Designing a nanobody against a PemK/MazF family toxin

A tryptophan in a surface loop is the landmark of this binding site, which it shares with other aromatic residues, arginines and lysines. The target is a PemK/MazF family toxin from a type II toxin-antitoxin system of Actinomycetes, and the binder is a nanobody. Every structure here is modelled, and every effect on binding is predicted rather than measured.

Target sequence: MTEIRPWQVWKVWFPYREDPTQGKYRRVIIKEVQSNDCVVIYVTSKIKKNWFPDFVLLKDWGDEGFECASAARCRRLLKIPKTALRDYQGELSPYDRLELQMRYQL

Starting nanobody: QLQLVESGGGLVQAGGSMRLSCAASGFTSDDDVGWHRQAPGKQRELVAKIFRRDTYYDDSVKGRFTISRDNTKNTVYLQMNSLKVEDTAVYYCAAFLFDSRDDELYWGQGTQVTVSS

The two are predicted to dock like this:
Amino acid sequence: MTEIRPWQVWKVWFPYREDPTQGKYRRVIIKEVQSNDCVVIYVTSKIKKNWFPDFVLLKDWGDEGFECASAARCRRLLKIPKTALRDYQGELSPYDRLELQMRYQL
Amino acid sequence: QLQLVESGGGLVQAGGSMRLSCAASGFTSDDDVGWHRQAPGKQRELVAKIFRRDTYYDDSVKGRFTISRDNTKNTVYLQMNSLKVEDTAVYYCAAFLFDSRDDELYWGQGTQVTVSS
């Protein structure tokens, strides 16, 4: 059993808004661990669009447990229950942690 | 199936003002919503975006256009002031819902804005 810690990457079940009985797994970055919940940073693989002004490309995504090039949505923090965390995937590199901390005070 | 409904377009004289609306049932302040425009023979270009309290504007419209959100009506507005002939285009609302089934932006059907001199 992996202890949940900040800056880890976890696979999480995300229910769909349209039908909460269905959903998909997404990878998220742990920002803060609370009693029953975690605050997480949303991650997207839609990095080729200039739609998201708040994203930071994850330079070391391949070593961090992501399946493809990914970006953190640094203003999209979510609170999720710990029971939605499925599998530890990895941990952000020191470089990517520093980028998030310096650029968005995470 | 999210449906985006634009309204407010039409004909206006240069120097005038116009407000576009984009509504959908189920919008929240957590949704990324924006406006794009496409003039004849040109590529569709981003005009403005809103996410929570954060806004973005293309340089060609800064100071003239304002994007805003009314959460009580599930509606996002584009207030367009000091309109110029080069603002003539079809304006499209677009939205990204982070917890929806789709991996792509949702697009409206577009509304024509025509600025006459």

Residues are numbered sequentially along each chain, not by an antibody scheme. Each design makes replacements in the running best, which is at first the starting nanobody.

1. Q: What do R52L and R53G do together in CDR2? A: Predicted affinity is about unchanged, and neither is kept. Binder Arg52 hydrogen-bonds to the backbone of target Arg75 but lies near the like charge of target Arg76, whereas leucine only grazes Arg75. Losing a bond and relieving a repulsion may cancel out. Binder position 53 makes no lasting contact either way.

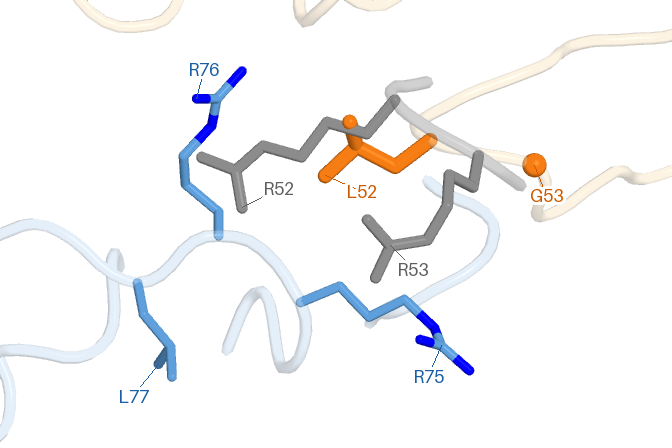
R52L and R53G near target Arg75, Arg76 and Leu77, with old side chains gray, new ones orange and target residues blue. Each close-up shows one of several predicted models, with close polar atoms joined by dashes; the text counts only contacts that most of the models share.

2. Q: How does L105D in CDR3 fare? A: The modelled interaction holds level, so the running best stands. Binder Leu105 rests against target Trp51. Aspartate keeps that contact, hydrogen-bonds to the tryptophan and forms a salt bridge with target Lys49. The cost of partly burying a charge may offset these additions.

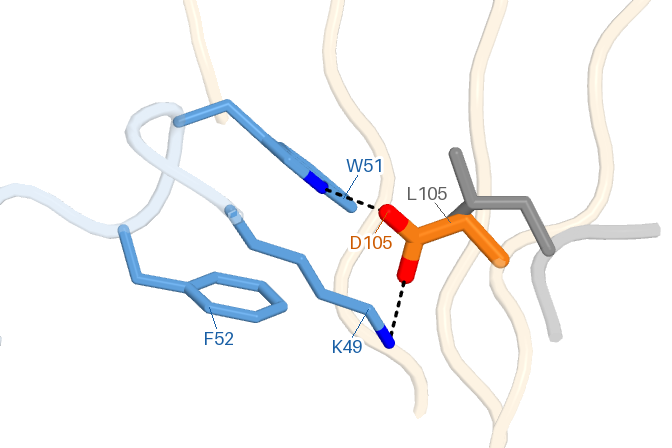
L105D beside target Lys49, Trp51 and Phe52.

3. Q: What follows from D99G in CDR3? A: Predicted affinity stays much the same, and the replacement is set aside. Binder Asp99 meets target Arg17 through packing, a salt bridge and a hydrogen bond between backbones. Glycine retains only the backbone bond, while the backbone of binder Phe98 gains a bond to Arg17. The acidic side chain appears dispensable.

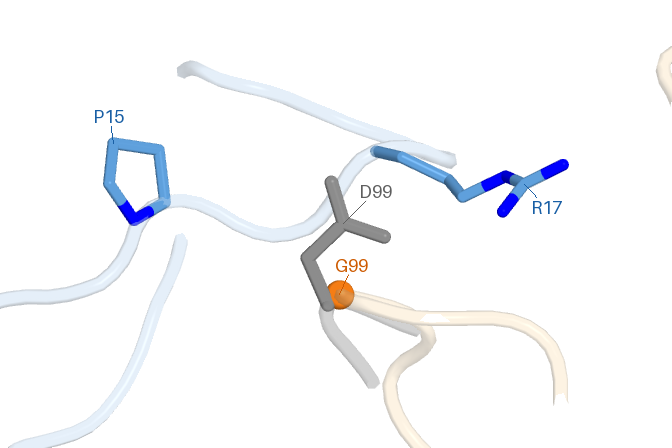
D99G beside target Pro15 and Arg17.

4. Q: What happens with K49L in CDR2 and A95I in CDR3? A: Predicted affinity rises, and this design becomes the running best. Binder Lys49 lies against target Trp51 and hydrogen-bonds to the backbone of target Asn50 and Trp51. Leucine instead packs against target Pro53, and binder Trp107 now reaches Trp51. A nonpolar side chain plausibly suits these rings. Binder position 95 has no stable contact before or after, but the two replacements' contributions cannot be separated.

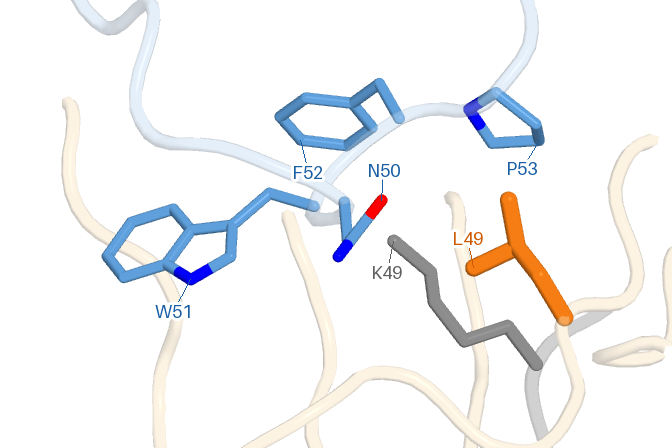
K49L with target Asn50, Trp51, Phe52 and Pro53.

5. Q: What does L105D do on this new background? A: The modelled interaction gets stronger, and the replacement is carried forward. Binder Leu105 here touches target Trp51 and Phe52, while aspartate packs against Trp51 and hydrogen-bonds to it. Binder Leu46 and Leu49 also gain contact with Trp51. Since the same replacement is neutral in design 2, its value seems to depend on the surrounding residues.

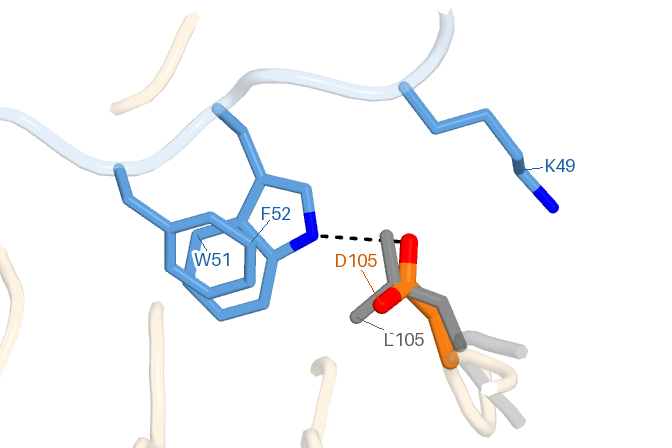
L105D with target Lys49, Trp51 and Phe52.

6. Q: And D99G, applied to the present running best? A: Predicted affinity rises, so glycine joins the running best. Again the salt bridge and packing with target Arg17 go, while the bond between backbones stays. The backbones of binder Phe98 and Arg101 gain hydrogen bonds to target Arg17 and Lys24, respectively, and binder Phe96 reaches target Trp51. Glycine may let CDR3 settle more closely, although design 3 shows that the benefit depends on context.

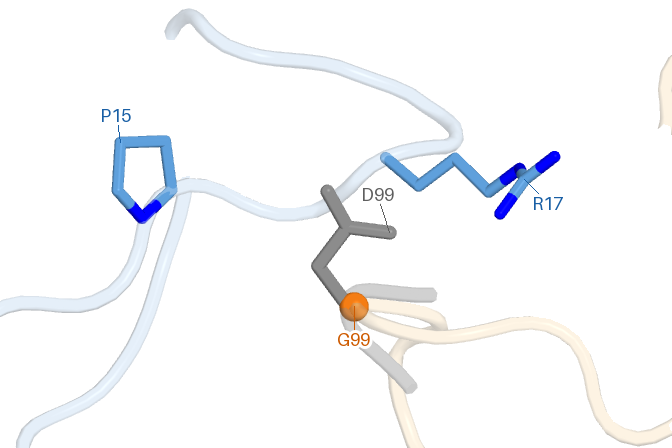
D99G with target Pro15 and Arg17.

7. Q: What is the effect of F51Y in CDR2? A: Predicted affinity falls sharply, and phenylalanine stays. Binder Phe51 packs against target Arg76, but tyrosine shifts to target Pro53, Asp54 and Arg75. The added hydroxyl may not fit the original position, costing a useful contact between ring and arginine.

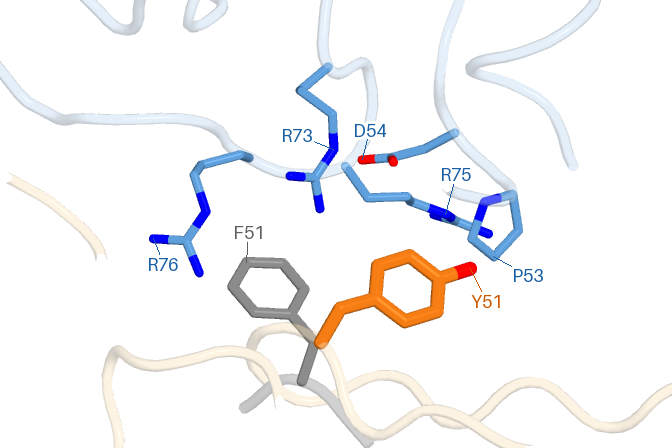
F51Y among target Pro53, Asp54, Arg73, Arg75 and Arg76.

8. Q: How does CDR3 respond to G99Y? A: The modelled interaction gets much weaker, and the design is dropped. Tyrosine preserves glycine's backbone bond to target Arg17 and adds packing against target Phe14 and Tyr42. However, binder Phe51 loses target Arg76, and binder Leu97 loses Arg17. Making room for the ring probably disturbs the wider interface.

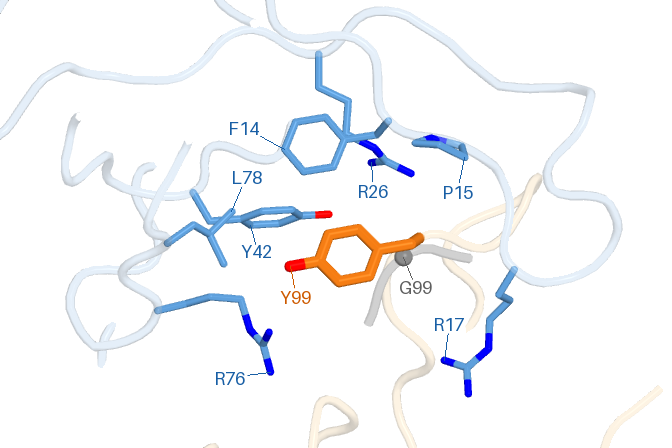
G99Y among target residues including Phe14, Arg17 and Tyr42.

9. Q: What comes of D103G in CDR3? A: Predicted affinity falls steeply, so aspartate is retained. In the running best, binder Asp103 forms a salt bridge with target Arg26 and hydrogen bonds with target Tyr42 and Thr44. It also rests on target Lys46 and bonds through its backbone to target Lys49. Glycine merely brushes those lysines, which suggests that the carboxylate anchors this stretch of loop.

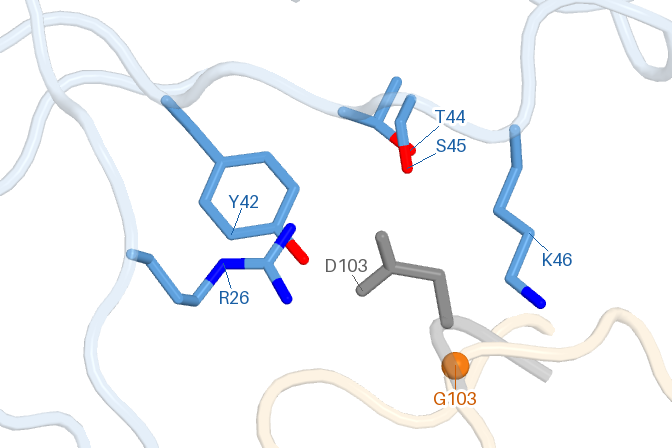
D103G with target Arg26, Tyr42, Thr44, Ser45 and Lys46.

10. Q: What about F51M with R52Q in CDR2? A: The modelled interaction becomes far weaker, and both are discarded. Binder Phe51 lies against target Arg76, and binder Arg52 now hydrogen-bonds to the backbone of target Leu77. Methionine only skims target Arg73 and Arg75, and glutamine hardly reaches Arg76. Removing the like charge near Arg76 apparently cannot make up for these losses, though neither replacement can be blamed alone.

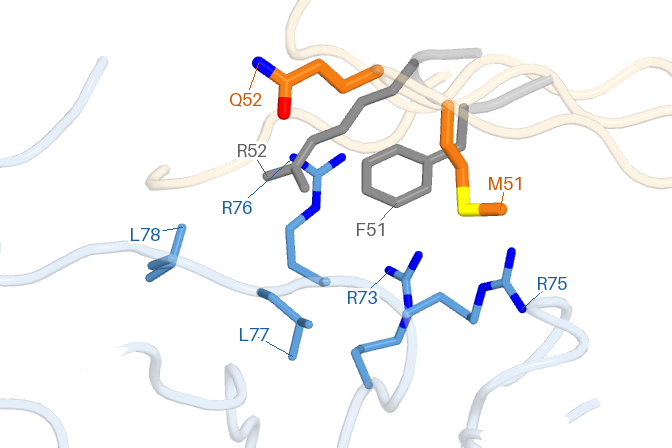
F51M and R52Q near target Arg73, Arg75, Arg76, Leu77 and Leu78.

11. Q: How do F51Y in CDR2 and D103R in CDR3 act together? A: Predicted affinity falls a long way, leaving the running best in place. Tyrosine again leaves target Arg76 for target Pro53, Asp54 and Arg75. Binder Arg103 holds none of the aspartate's contacts, perhaps because target Arg26 and Lys46 repel it. F51Y alone already causes a large predicted loss, so the arginine's share is unclear.

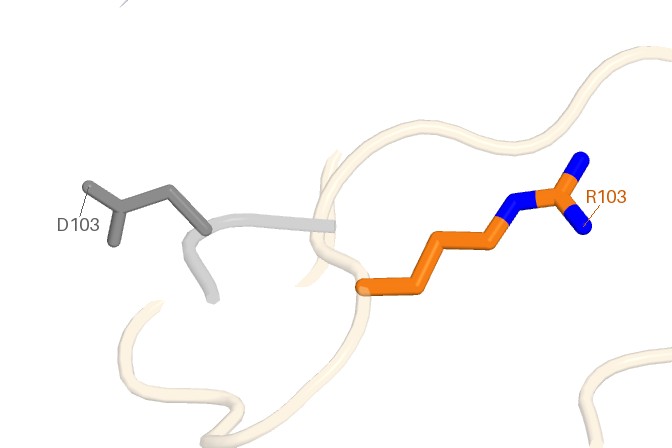
D103R, with the old binder laid onto the new pose and no target residue close enough to draw.

12. Q: What does the charge reversal R101D do in CDR3? A: The modelled interaction gets much weaker, and arginine remains. Binder Arg101 packs against target Tyr16, and its backbone bonds to target Glu18 and Lys24. Aspartate loses the Glu18 bond but adds a hydrogen bond to Tyr16 and a salt bridge with Lys24. These local contacts do not explain the result. It may matter that binder Phe51 and Arg52 also let go of target Arg76 and Leu77, respectively.

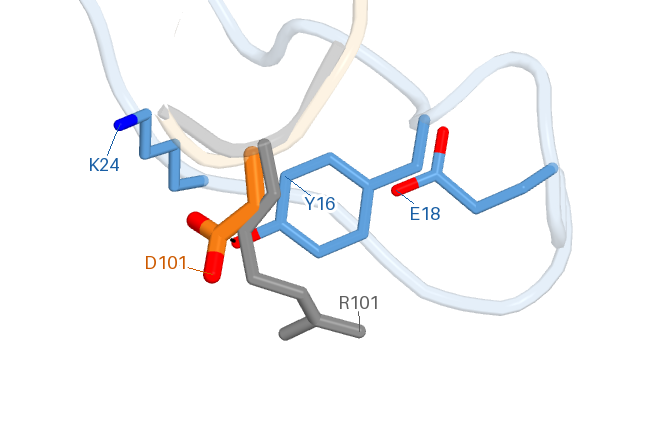
R101D beside target Tyr16, Glu18 and Lys24.

13. Q: What results from F96W in CDR3? A: Predicted affinity hardly moves, and the running best is unchanged. Binder Phe96 sits against target Trp51, Phe52 and Arg76. Tryptophan keeps these partners and adds target Tyr42, so there seems to be room for a larger ring but little to gain from it.

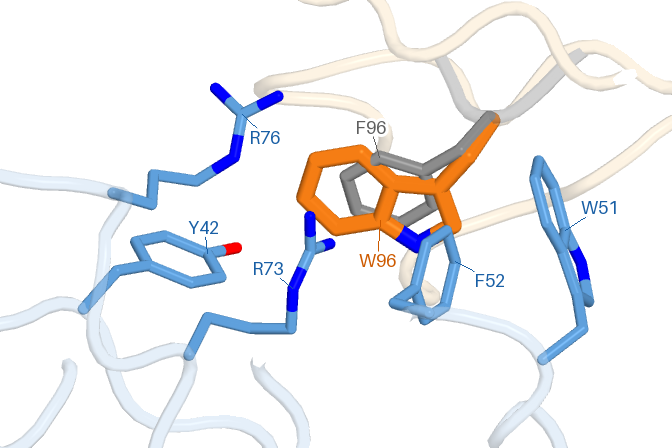
F96W among target Tyr42, Trp51, Phe52, Arg73 and Arg76.

14. Q: And F96V at the same position? A: The modelled interaction gets weaker, so valine is not adopted. It still touches target Trp51 and Phe52 but no longer reaches target Arg76, and binder Trp107 loses Trp51. Taken with design 13, this suggests that an aromatic ring is useful for spanning the patch.

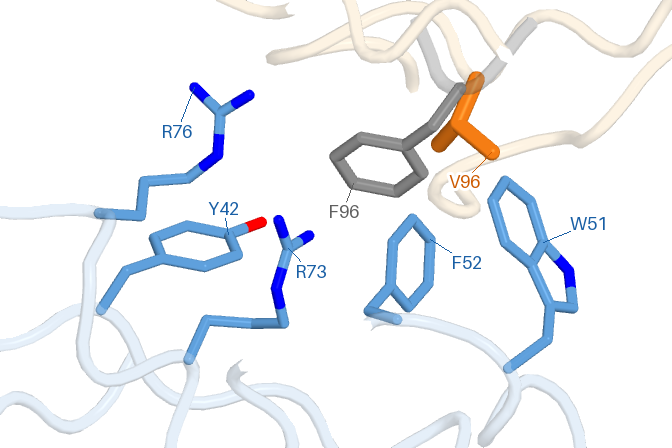
F96V among target Tyr42, Trp51, Phe52, Arg73 and Arg76.

15. Q: What happens when CDR1 takes G26R and D31G? A: Predicted affinity falls heavily, and neither is carried forward. Target Arg17 is held by the backbone of binder Gly26 and by a salt bridge from binder Asp31. Neither new residue keeps a stable contact, and a fresh salt bridge from binder Asp30 to Arg17 does not rescue the design. A more positive CDR1 probably suits this arginine poorly, but either replacement could be responsible.

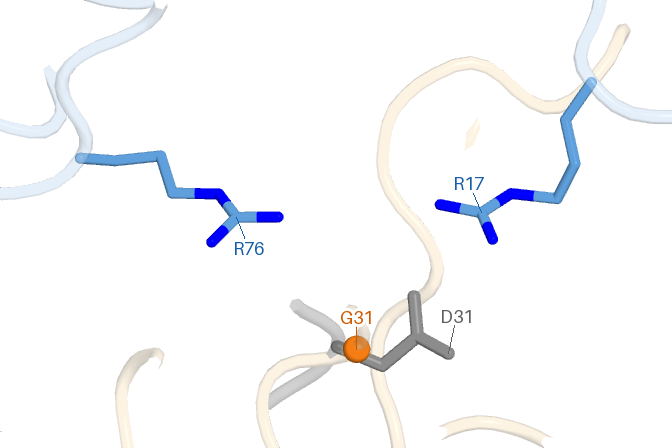
D31G near target Arg17 and Arg76.

16. Q: How does the pairing of Y56D in CDR2 and G99R in CDR3 fare? A: The modelled interaction is far weaker, and the pair is dropped. Like the tyrosine, binder Asp56 touches target Pro53, and it adds a salt bridge with target Arg75. Binder Arg99 keeps the backbone bond to target Arg17 and reaches target Phe14, but binder Asp102 and Asp103 lose their backbone bonds to target Lys49. Crowding at position 99 would agree with design 8, although Y56D may contribute.

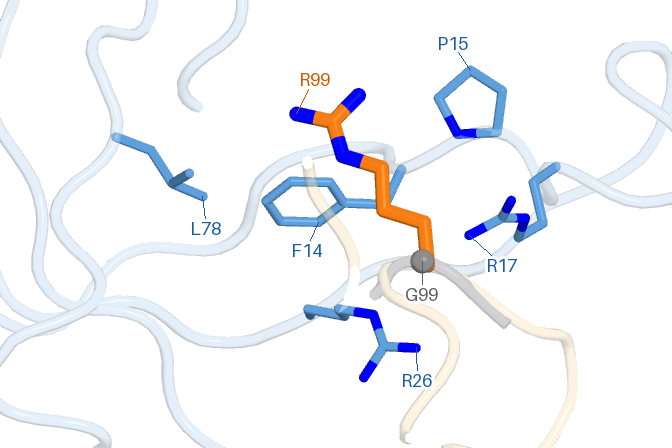
G99R with target Phe14, Pro15, Arg17, Arg26 and Leu78.

17. Q: What does D103H do in CDR3? A: Predicted affinity falls, and aspartate keeps its place. Histidine makes no lasting contact, giving up the links to target Arg26, Tyr42, Thr44, Lys46 and Lys49. As with glycine and arginine here, the likely problem is the missing carboxylate.

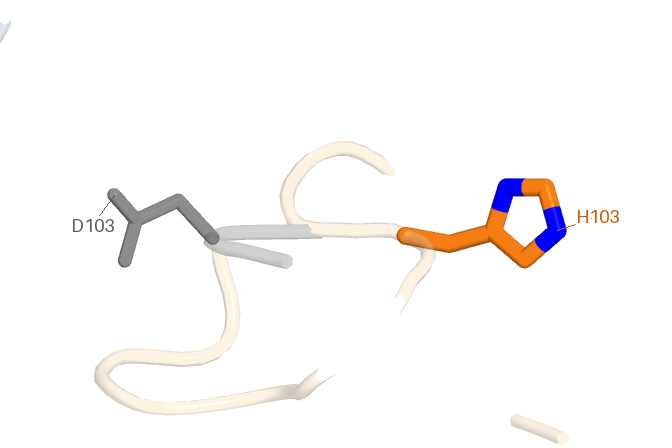
D103H, with the old binder laid onto the new pose and no target residue near enough to show.

18. Q: What is the outcome of D54Q in CDR2? A: The modelled interaction gets much weaker, and the running best stands. The salt bridge from binder Asp54 to target Arg75 becomes a hydrogen bond from neutral glutamine, and binder Phe96 loses target Trp51. The negative charge itself appears to matter on this arginine-rich surface.

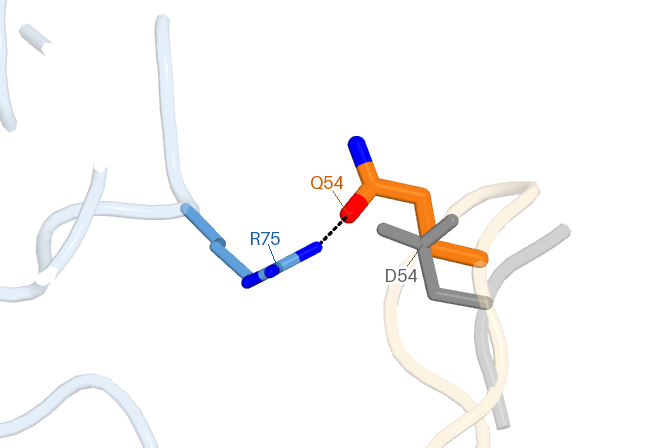
D54Q beside target Arg75.

The overall best is design 6, which carries K49L, A95I, D99G and L105D. Its predicted affinity is far above that of the starting nanobody, and its interface is modelled with confidence.

Final nanobody: QLQLVESGGGLVQAGGSMRLSCAASGFTSDDDVGWHRQAPGKQRELVALIFRRDTYYDDSVKGRFTISRDNTKNTVYLQMNSLKVEDTAVYYCAIFLFGSRDDEDYWGQGTQVTVSS

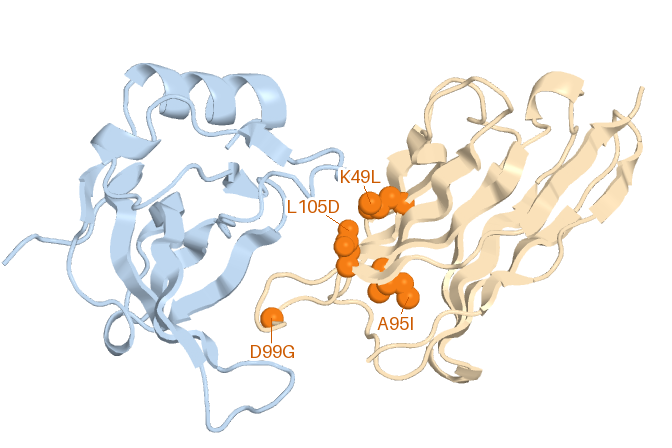
The whole final complex, with the target pale blue, the binder pale orange and side chains that differ from the start as orange spheres.

The predictions favor a binder that surrounds the target's Trp51, Phe52 and Pro53 with largely nonpolar side chains, including Leu46, Leu49, Trp107 and an aromatic ring at position 96. In that setting, binder Asp105 adds a hydrogen bond to target Trp51.

Toward the target's arginines, they favor well-placed acids. Binder Asp103 faces target Arg26 and binder Asp54 faces target Arg75, with single replacements supporting both. Binder Asp31 pairs with target Arg17, and binder Asp32 with target Arg73 and Arg76, though neither is tested alone. The models also prefer binder Phe51 against target Arg76, binder Arg101 against target Tyr16, and glycine at binder position 99, where the backbone meets target Arg17.

The predictions argue against bulk at binder position 99, tyrosine at 51, a small side chain at 96, aspartate at 101 and loss of the acid at 54 or 103. Throughout, a new local contact is worth little in the models if established contacts elsewhere come apart.